# Tuning a nanobody against a plant RNA cyclase-like protein

Our target is the probable RNA 3'-terminal phosphate cyclase-like protein of Arabidopsis thaliana.

Target sequence: MVMMKKMKGSQSFRQRLLLSTLSSTPISIDEIRADETIPGLRPHEVNLLRLLEIVTDDAVVDINETGTRLKYKPGTIVGGKNLVHSCSLSRSIGYYLEPLLLLGLFGKKPLSIRLKGITNDPRDASVDTFRSTTLNIIKRFGVPAEDLELKIEARGVAPNGGGEVLLTVPNIKTLSAVHWVEEGMVKKIRGTTFSTRVTSDFEHSMRFAARGIFNNLLPDVHIFQDHRAGAQAGKSPGYGISLAAETTTGCFISADTTVSCERPDETGELDVEKKERSPAEDTGVEVASWLLQEIEKGGVVDSTHQGLLFLLCALSEQDVSKVRVGTLSPYAVETLRNIKEFLGVKFAIKPDPLTGTVILKCTGSGLINLSRKLS

Starting nanobody, numbered sequentially rather than by an antibody scheme: EVQLVESGGGLVQPGRSLTLSCAASGFTFSSYAYGWYRQAPGKQRELVAAISGGSTLYADSVKGRFTISRDNAKNSIYLQMNSLRPEDTALYYCARGRKYFVTWFDYWGQGTQVTVSS

Predicted complex (target, then binder):
Amino acid sequence: MVMMKKMKGSQSFRQRLLLSTLSSTPISIDEIRADETIPGLRPHEVNLLRLLEIVTDDAVVDINETGTRLKYKPGTIVGGKNLVHSCSLSRSIGYYLEPLLLLGLFGKKPLSIRLKGITNDPRDASVDTFRSTTLNIIKRFGVPAEDLELKIEARGVAPNGGGEVLLTVPNIKTLSAVHWVEEGMVKKIRGTTFSTRVTSDFEHSMRFAARGIFNNLLPDVHIFQDHRAGAQAGKSPGYGISLAAETTTGCFISADTTVSCERPDETGELDVEKKERSPAEDTGVEVASWLLQEIEKGGVVDSTHQGLLFLLCALSEQDVSKVRVGTLSPYAVETLRNIKEFLGVKFAIKPDPLTGTVILKCTGSGLINLSRKLS
Amino acid sequence: EVQLVESGGGLVQPGRSLTLSCAASGFTFSSYAYGWYRQAPGKQRELVAAISGGSTLYADSVKGRFTISRDNAKNSIYLQMNSLRPEDTALYYCARGRKYFVTWFDYWGQGTQVTVSS
């Protein structure tokens, strides 16, 4: 009888499922929002379990009547082609992309899956950020570049979504350890504005405002417009901007946001706290300023990608990885805790006072994809 | 008042070495990037080397011969120039810019002359 790892609470749900599946560790989670007005798992959390059932074989999911207790026995990661999943609208597609990218690497077959839902929302990294930044981080760990791709078929924003992406992930045997401590210097900035069911003038305004900030910093700045109409515009009006800086050593630092009329909370109810809408110019300034702040923090990744970086290091071959980051985010600290809990990997953490950054080192767990099919 | 003061220039024979220094004052030293530029007579000012955080960048013409460094305790930036050539003759400027950016600098020193001649 395999011992279940016993856990409590709603925290780290996505990472607990990811790490349970990658490590083949059954888990039991009790007291999931047990004392809240609306107890139990949220729609996006249940939807993630359904996604795991699609991309794995023989997973066992047992949820009690109130959703306050989960027993999860992970299945074998299979992957496969022609898969389709409709994501819950309580979070964006980005909520699901993060674990799915790592799971797909360790599947029996390459993964090709269509994800339907919200492509852009400020609560999760946008599909633009995944394409511009997240995939490049993963490629550093020895993942074939040509087989790792995200295609944006349609855009969708809150509340009604209607977006669609096609994700392809190669299956690999192992991830390589990395020595990644040189940030380089920013050599270019690329971005994408989008608009759905609103005037494309919002894109022009955002682009103009962002360029106004960057014009005094570097000459190589290109922000592309992606106005969507018809079926590709989704079901709700919205617009947004995603920016990424590329450095001389191949680091990518990103920031993005999306503006929509209404945004459901994690229970699926509408949240009207952000009813006042900034002008498109202010949105462009905000994201450009946020990008500059992330760059100034230093490190080889932005603060929102620290967790992914540490997961990749911890899953890699049994060799030393060494990475530089800026100030650790709360999510990154939680990620380090979960990595130790599931993989037994400990990071040595050493501040670098010369640069104001932090160096992290670990020996990877040496995860090997034993079920990998070579074709 | 923001100041960048270069020193260490002079006349030197080809193949020899020279170290330039730049003393910075009037601002928080660690908050910025720094660079060395040079301008030969009749030529445009060109980037020689830059440093920000733990990262450095060099012009192709000086790679392997020049080394930029800094000392946060002394608020100083250095350029170690080895294997000097006559074409390295120029007025060398220290510059300050935004951290992690090397294509735009907002303050410049007055420069220090380096002459490489037999």
């Amino acid at each position: 009888m395999v011992m279940m790892k016993k856990m409590k609470g709603s925290q780290s749900f996505r990472q607990r499922l990811l790490l349970s599946t990658l490590s083949s560790t059954p888990i039991s989670i009790d007291e999931i929002r047990a004392d809240e007005t609306i107890p139990g798992l949220r729609p996006h959390e249940v939807n993630l379990l359904r996604l795991l059932e699609i991309v794995t074989d023989d997973a066992v999911v047992d949820i009690n009547e109130t959703g306050t207790r989960l027993k999860y026995k992970p299945g074998t990661i299979v992957g496969g082609k022609n898969l389709v999943h409709s994501c819950s609208l309580s979070r964006s597609i980005g909520y699901y992309l993060e674990p799915l990218l790592l799971l797909g690497l360790f599947g029996k077959k390459p993964l090709s899956i269509r994800l339907k839902g919200i492509t852009n929302d400020p609560r999760d990294a946008s599909v633009d950020t995944f394409r511009s930044t997240t995939l490049n981080i993963i490629k550093r760990f020895g993942v074939p570049a040509e087989d790792l791709e995200l295609k944006i078929e349609a855009r969708g924003v809150a509340p009604n979504g209607g977006g669609e992406v096609l994700l392809t992930v190669p299956n690999i045997k192992t991830l390589s350890a990395v020595h990644w401590v040189e940030e380089g210097m920013v050599k270019k900035i690329r971005g994408t504005t989008f608009s759905t069911r609103v005037t494309s003038d919002f894109e022009h305004s955002m682009r103009f405002a962002a360029r106004g900030i960057f014009n005094n910093l570097l000459p190589d700045v290109h922000i592309f417009q992606d106005h969507r109409a018809g079926a590709q515009a989704g079901k709700s009006p919205g617009y947004g901007i995603s920016l990424a800086a590329e450095t001389t050593t191949g680091c990518f630092i990103s920031a993005d946001t999306t503006v929509s009329c209404e945004r459901p909370d994690e229970t699926g109810e509408l949240d009207v706290e952000k009813k006042e809408r900034s002008p498109a110019e202010d949105t462009g300034v905000e994201v450009a300023s946020w990008l500059l702040q992330e760059i100034e923090k230093g490190g080889v990744v932005d603060s929102t990608h620290q967790g992914l970086l540490f997961l990749l290091c911890a899953l890699s071959e049994q060799d030393v990885s060494k990475v530089r980051v800026g100030t650790l985010s709360p999510y990154a600290v939680e990620t380090l805790r979960n990595i130790k809990e599931f993989l037994g990997v400990k990071f040595a953490i050493k501040p670098d006072p010369l640069t104001g950054t932090v160096i992290l080192k670990c020996t990877g767990s040496g995860l090997i994809n034993l079920s990998r099919k070579l074709s | 008042e923001v100041q960048l003061v270069e020193s260490g220039g002079g006349l030197v024979q080809p193949g020899r070495s020279l170290t330039l220094s730049c003393a910075a004052s009037g601002f928080t030293f660690s908050s910025y990037a720094y660079g060395w530029y040079r301008q030969a007579p009749g030529k445009q000012r060109e980037l020689v080397a830059a440093i920000s955080g733990g990262s450095t960048l060099y012009a192709d013409s000086v790679k392997g011969r020049f080394t930029i460094s800094r000392d946060n305790a002394k608020n100083s930036i250095y350029l170690q120039m080895n294997s000097l050539r006559p074409e390295d003759t120029a007025l060398y400027y220290c510059a300050r810019g935004r951290k992690y950016f090397v294509t735009w600098f907002d303050y410049w020193g007055q420069g220090t002359q380096v002459t490489v001649s037999s």

Every structure and every effect on binding we discuss is computed, and none is measured.

## 1. L57V and F101Y

We begin with L57V in the nanobody's CDR2 and F101Y in its CDR3, a pair predicted to destabilize the complex severely. In the parent sequence, our best design so far, Leu57 rests on target Met185, while Phe101 sits among target Val186, Leu217, Leu218, Leu292 and Ile295. The mutant has no reliable binding geometry. Burying a hydroxyl in that greasy pocket is plausibly costly, but the shorter valine may also matter. We keep neither mutation.

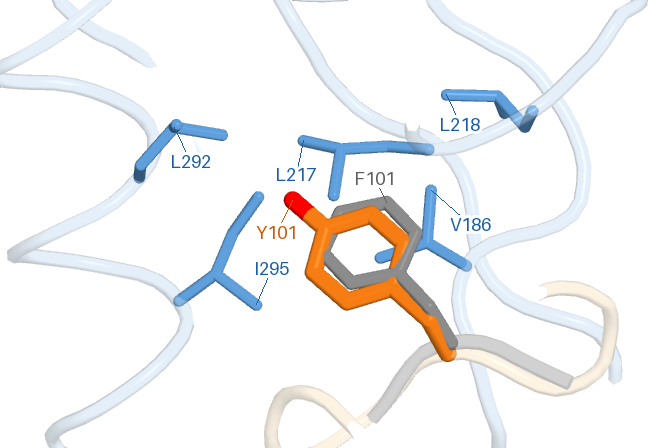
F101Y, with the old side chain in gray, the new in orange, and target Val186, Leu217, Leu218, Leu292 and Ile295 in blue. Here and below, any dashes link polar atoms that lie close in one sampled model; the text counts only contacts that most of the models share.

## 2. Y100R and W104E

Next come Y100R and W104E, both in CDR3, and the calculation disfavors them. Binder Tyr100 hydrogen-bonds to target Glu183 and lies against Glu183, Ile295, Glu296 and Gly298. Arginine finds new hydrogen bonds to the target backbone but gives up the packing on Glu296 and Gly298. Binder Glu104 still touches target Leu217 but loses Asn216. Perhaps polar contacts cannot repay the loss of aromatic surface. The parent sequence stands.

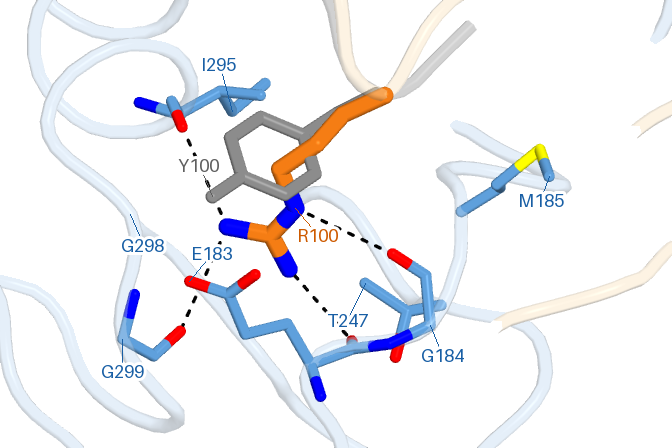
Y100R beside target Glu183, Gly184, Ile295, Gly298 and Gly299.

## 3. S52T and W104Y

S52T in CDR2 and W104Y in CDR3 give a predicted gain. Where serine only grazes target Met185, threonine, with its extra methyl, settles against it. Binder Tyr104 keeps tryptophan's contacts with target Asn216 and Leu217 and adds Leu218 and Pro219, so the smaller ring may fit this stretch better. Meanwhile, binder Ala50 leaves target Met185, and binder Thr103 loses its hydrogen bond to the backbone of target Leu217. Both mutations enter the parent sequence.

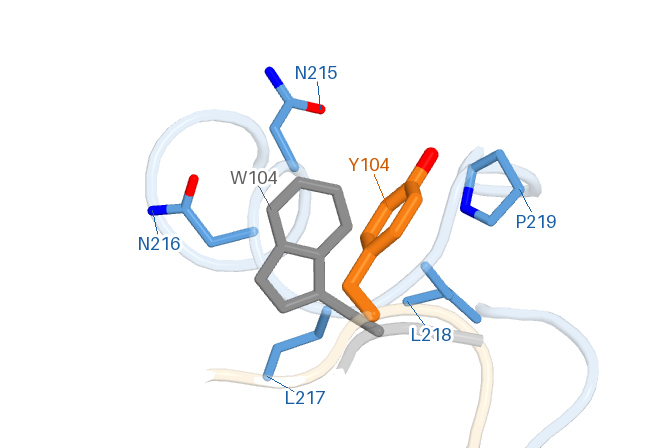
W104Y along the target stretch from Asn215 to Pro219.

## 4. G35A and T52S

With G35A in CDR1 and the reversion T52S, the prediction is essentially unchanged. Binder position 35 has no lasting contact with the target either way, and Ser52 again just brushes target Met185. This hints that Tyr104 supplies most of the previous gain, although Ala35 could be masking a loss. We carry neither mutation forward.

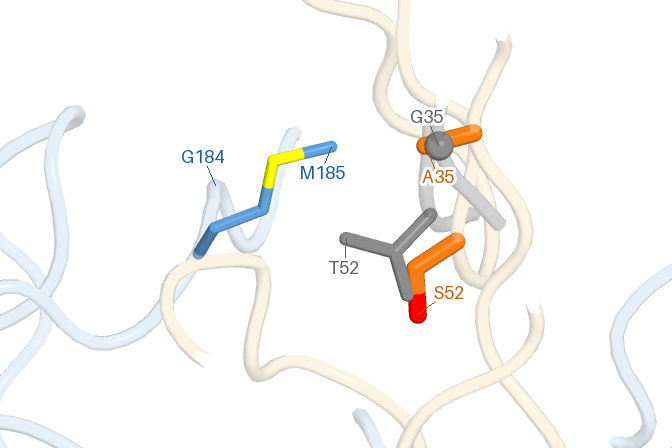
T52S and G35A, with target Gly184 and Met185.

## 5. T52S and L57I

Now T52S comes with L57I, and the result is inferior by the score. Both CDR2 positions touch target Met185 before and after. Isoleucine branches closer to the backbone than leucine does, but the contacts themselves do not explain the loss. We stay with the parent sequence.

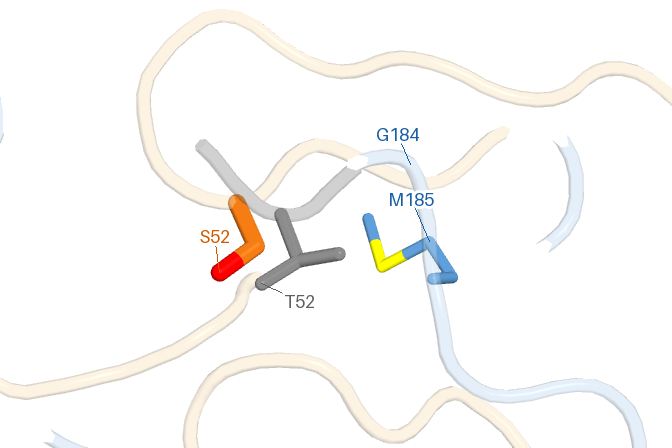
T52S near target Gly184 and Met185.

## 6. T52S and S55T

Pairing T52S with S55T is computed to be unfavorable. Binder Thr55, like serine, hydrogen-bonds to the backbone of target Gly184 and touches Gly184 and Met185. The differences lie elsewhere: binder Leu57, Phe101 and Tyr104 lose target Met185, Leu218 and Pro219, respectively, while framework Asn72 gains contact with target Leu354. The nanobody may be shifting at the expense of its central packing. We discard the pair.

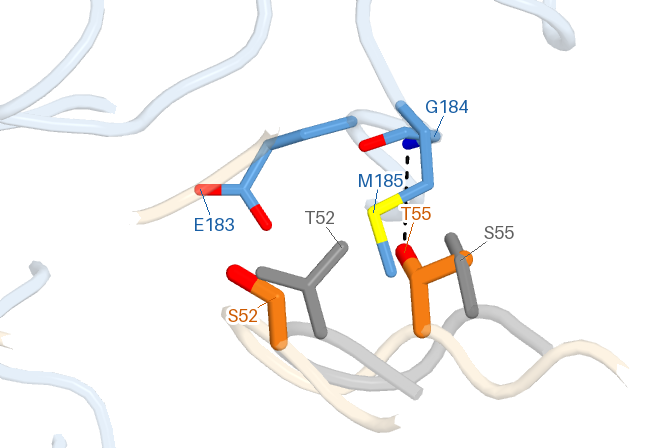
S55T and T52S beside target Glu183, Gly184 and Met185.

## 7. R98F, F101Y and Y104V

This round combines R98F, F101Y and Y104V in CDR3, and the predicted loss is large. In the parent sequence, Arg98 leans on target Leu217 and forms a salt bridge with target Glu296. The mutations remove that charge, add a hydroxyl to the pocket-filling ring and shrink position 104. Any of these could hurt, and the mutant's placement is too uncertain to tell us which. None is retained.

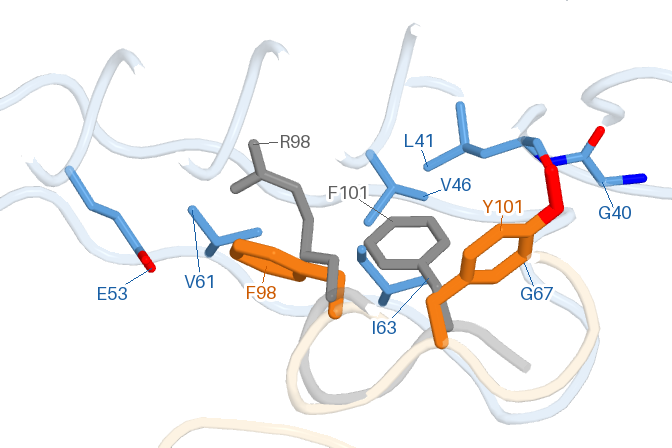
F101Y and R98F, with the old binder superimposed on the new pose, amid target residues including Leu41, Val46, Glu53, Val61 and Ile63.

## 8. S30N, T52S, L57I, F105L and Y107V

Here S30N, T52S, L57I, F105L and Y107V span all three CDRs, and together they are slightly favored by the calculation. Binder Asn30 loses serine's hydrogen bond to the backbone of target Leu354, positions 52 and 57 stay on target Met185, and positions 105 and 107 make no persistent contact.

Elsewhere, binder Arg98 reaches target Leu292, binder Tyr104 reaches target Asn215, and binder Thr103 regains its bond to target Leu217. Some contacts lapse, including binder Lys99's bond to target Thr355. Since T52S with L57I is unfavorable in round 5, the other mutations apparently compensate, perhaps by adjusting CDR3. All five join the parent sequence.

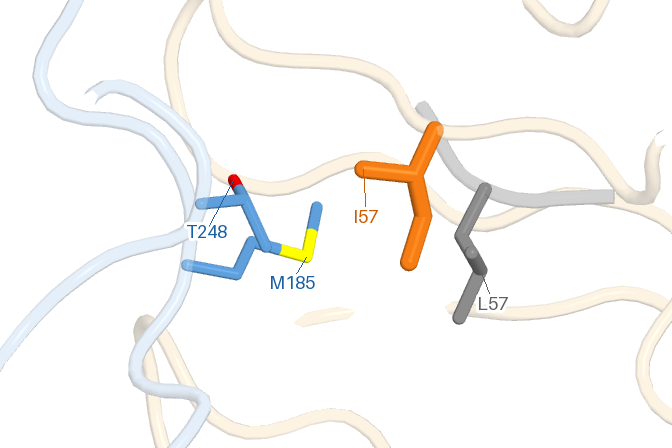
L57I with target Met185 and Thr248.

## 9. N30H and F101W

N30H and F101W are predicted to destabilize the complex. Yet both add contacts: binder His30 hydrogen-bonds to the backbone of target Leu354, and binder Trp101 extends to target Ile189. Around them, however, binder Arg98, Thr103 and Tyr104 lose their packing against target Leu217, Pro219 and Asn215, respectively. One reading is that the bulkier ring displaces its neighbors, though histidine may share the blame. The parent sequence is unchanged.

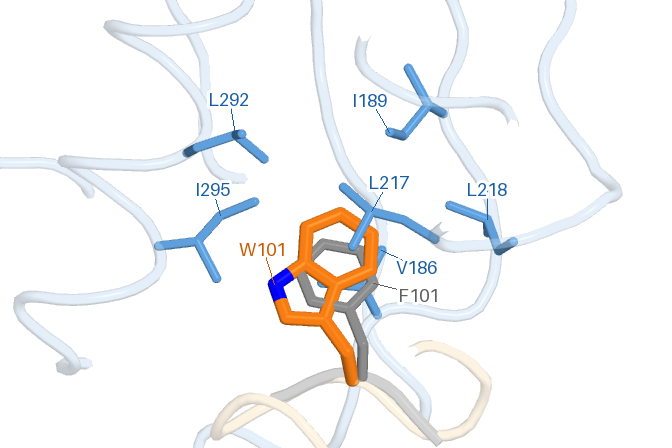
F101W among target Val186, Ile189, Leu217, Leu218, Leu292 and Ile295.

## 10. R98M, V102N and T103I

The calculation strongly disfavors our next set, R98M, V102N and T103I. In the parent sequence, Arg98 touches target Leu217 and Leu292, Val102 covers target Met185, and Thr103 hydrogen-bonds to the backbone of target Leu217. The mutant cannot be placed with confidence, so we can only suggest causes: a lost charge, a polar amide against methionine, or a missing hydroxyl. We drop all three.

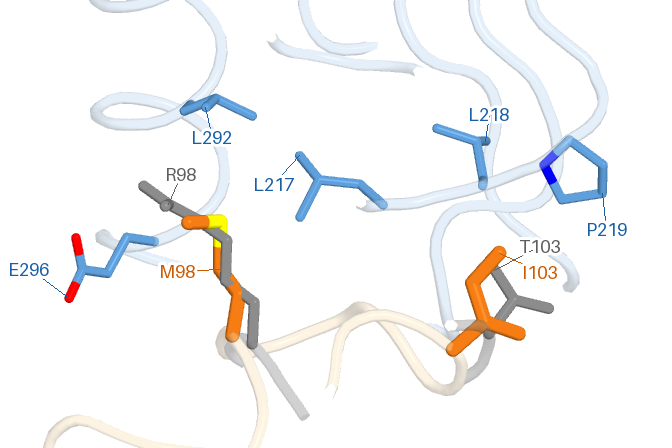
T103I and R98M with target Leu217, Leu218, Pro219, Leu292 and Glu296.

## 11. N30S, S52T and L105M

N30S, S52T and L105M yield a design inferior by the score. Binder positions 30 and 105 remain without a regular target partner, position 52 stays against target Met185, and binder Lys99 even recovers its bond to the backbone of target Thr355. Nothing in these contacts accounts for the loss, and we keep the parent sequence.

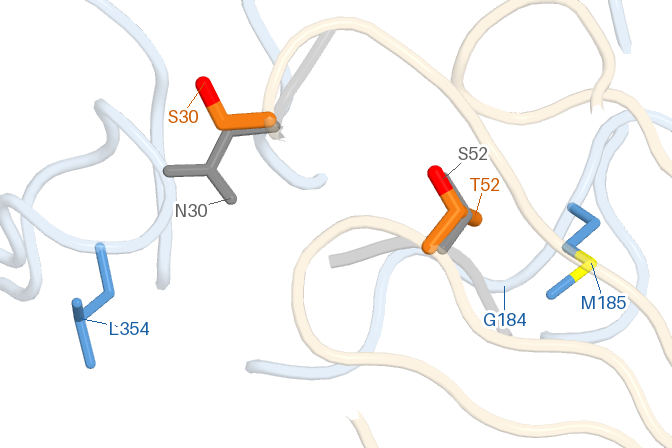
S52T and N30S, with target Gly184, Met185 and Leu354.

## 12. N30S, Y34M, T103D and L105M

N30S and L105M return alongside Y34M and T103D, and this combination is predicted to stabilize the complex. Of these binder positions, only 103 consistently meets the target. Aspartate gives up threonine's hydrogen bond to target Leu217, keeps Pro219 and adds packing against Leu218.

Comparison with round 11 points toward T103D or Y34M, although that round also carries S52T. Aspartate might sit better here, or Met34 in CDR1 might help indirectly; we cannot separate them. All four mutations pass into the parent sequence.

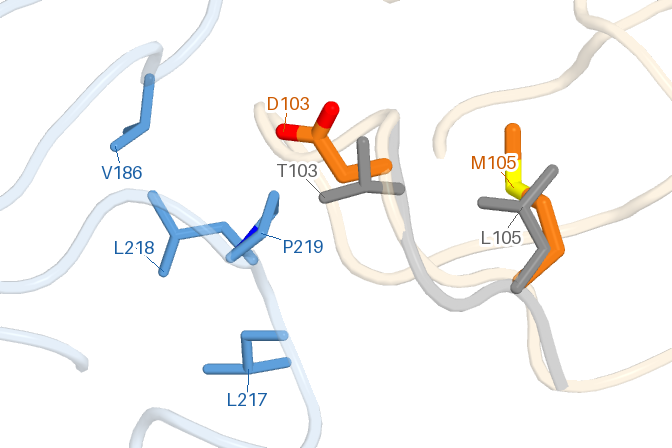
T103D and L105M, with target Val186, Leu217, Leu218 and Pro219.

## 13. I57M

I57M, on its own, is computed to be about neutral. Flexible methionine lies against target Met185 just as branched isoleucine does, suggesting that this CDR2 position accepts more than one hydrophobic shape. We retain Ile57.

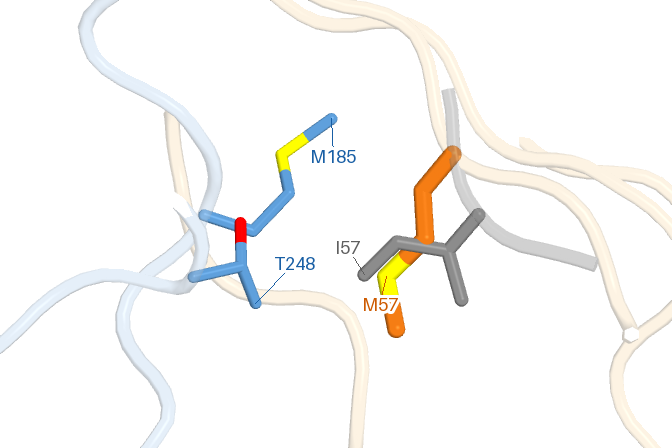
I57M next to target Met185 and Thr248.

## 14. Y100I and Y104V

Y100I and Y104V bring a large predicted loss. In the parent sequence, Tyr100 bridges target Glu183 and the region around Ile295, while Tyr104 covers target Asn215 through Pro219. With both rings gone, no dependable arrangement emerges. Smaller, branched side chains probably cannot span these surfaces, and we keep both tyrosines.

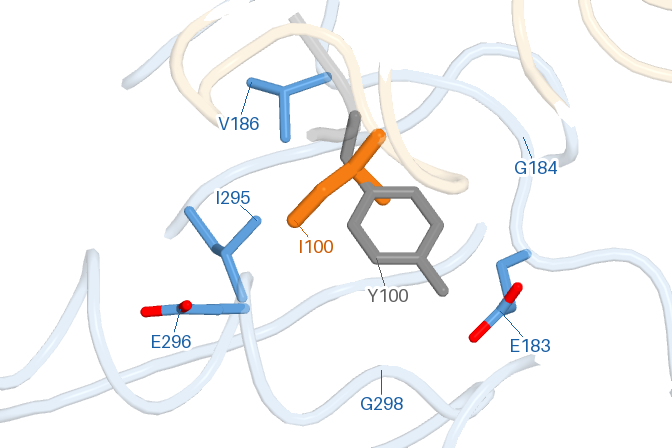
Y100I amid target Glu183, Gly184, Val186, Ile295, Glu296 and Gly298.

## What this target wants

Our best design comes from round 12 and is far superior to the start by the score, with a confidently predicted interface. Its net mutations are Y34M, L57I, T103D, W104Y, F105M and Y107V.

Final sequence: EVQLVESGGGLVQPGRSLTLSCAASGFTFSSYAMGWYRQAPGKQRELVAAISGGSTIYADSVKGRFTISRDNAKNSIYLQMNSLRPEDTALYYCARGRKYFVDYMDVWGQGTQVTVSS

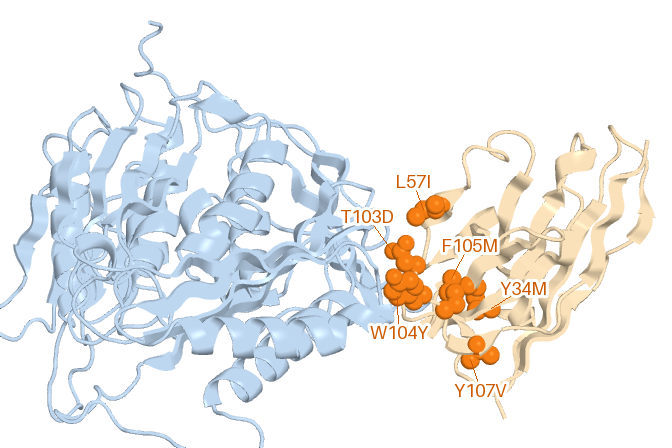
The whole final complex, with the target in pale blue, the binder in pale orange, and side chains that differ from the start as orange spheres.

The predictions favor an interface carried by aromatic residues in CDR3. Binder Phe101 fills the hydrophobic pocket formed by target Val186, Leu217, Leu218, Leu292 and Ile295. Binder Tyr100 hydrogen-bonds to target Glu183 and pairs backbones with target Val186, while binder Tyr104 lies along target Asn215 to Pro219. In support, binder Arg98 offers a long side chain to target Leu217 and Leu292, and a small polar residue, aspartate in the best design, suits position 103.

Around target Met185, the predictions favor hydrophobic cover from binder Val102 and from isoleucine or methionine at 57. Small hydroxyl-bearing residues serve at 52 and 55, with binder Ser55 bonding to the backbone of target Gly184.

Our cautions all come from combined mutations, so individual blame is uncertain. The calculation disfavors designs that put tyrosine or tryptophan at 101, remove the rings at 100 and 104, replace Arg98 or make 102 polar. Extra contacts alone do not ensure a predicted gain, and every favored design keeps the aromatic core.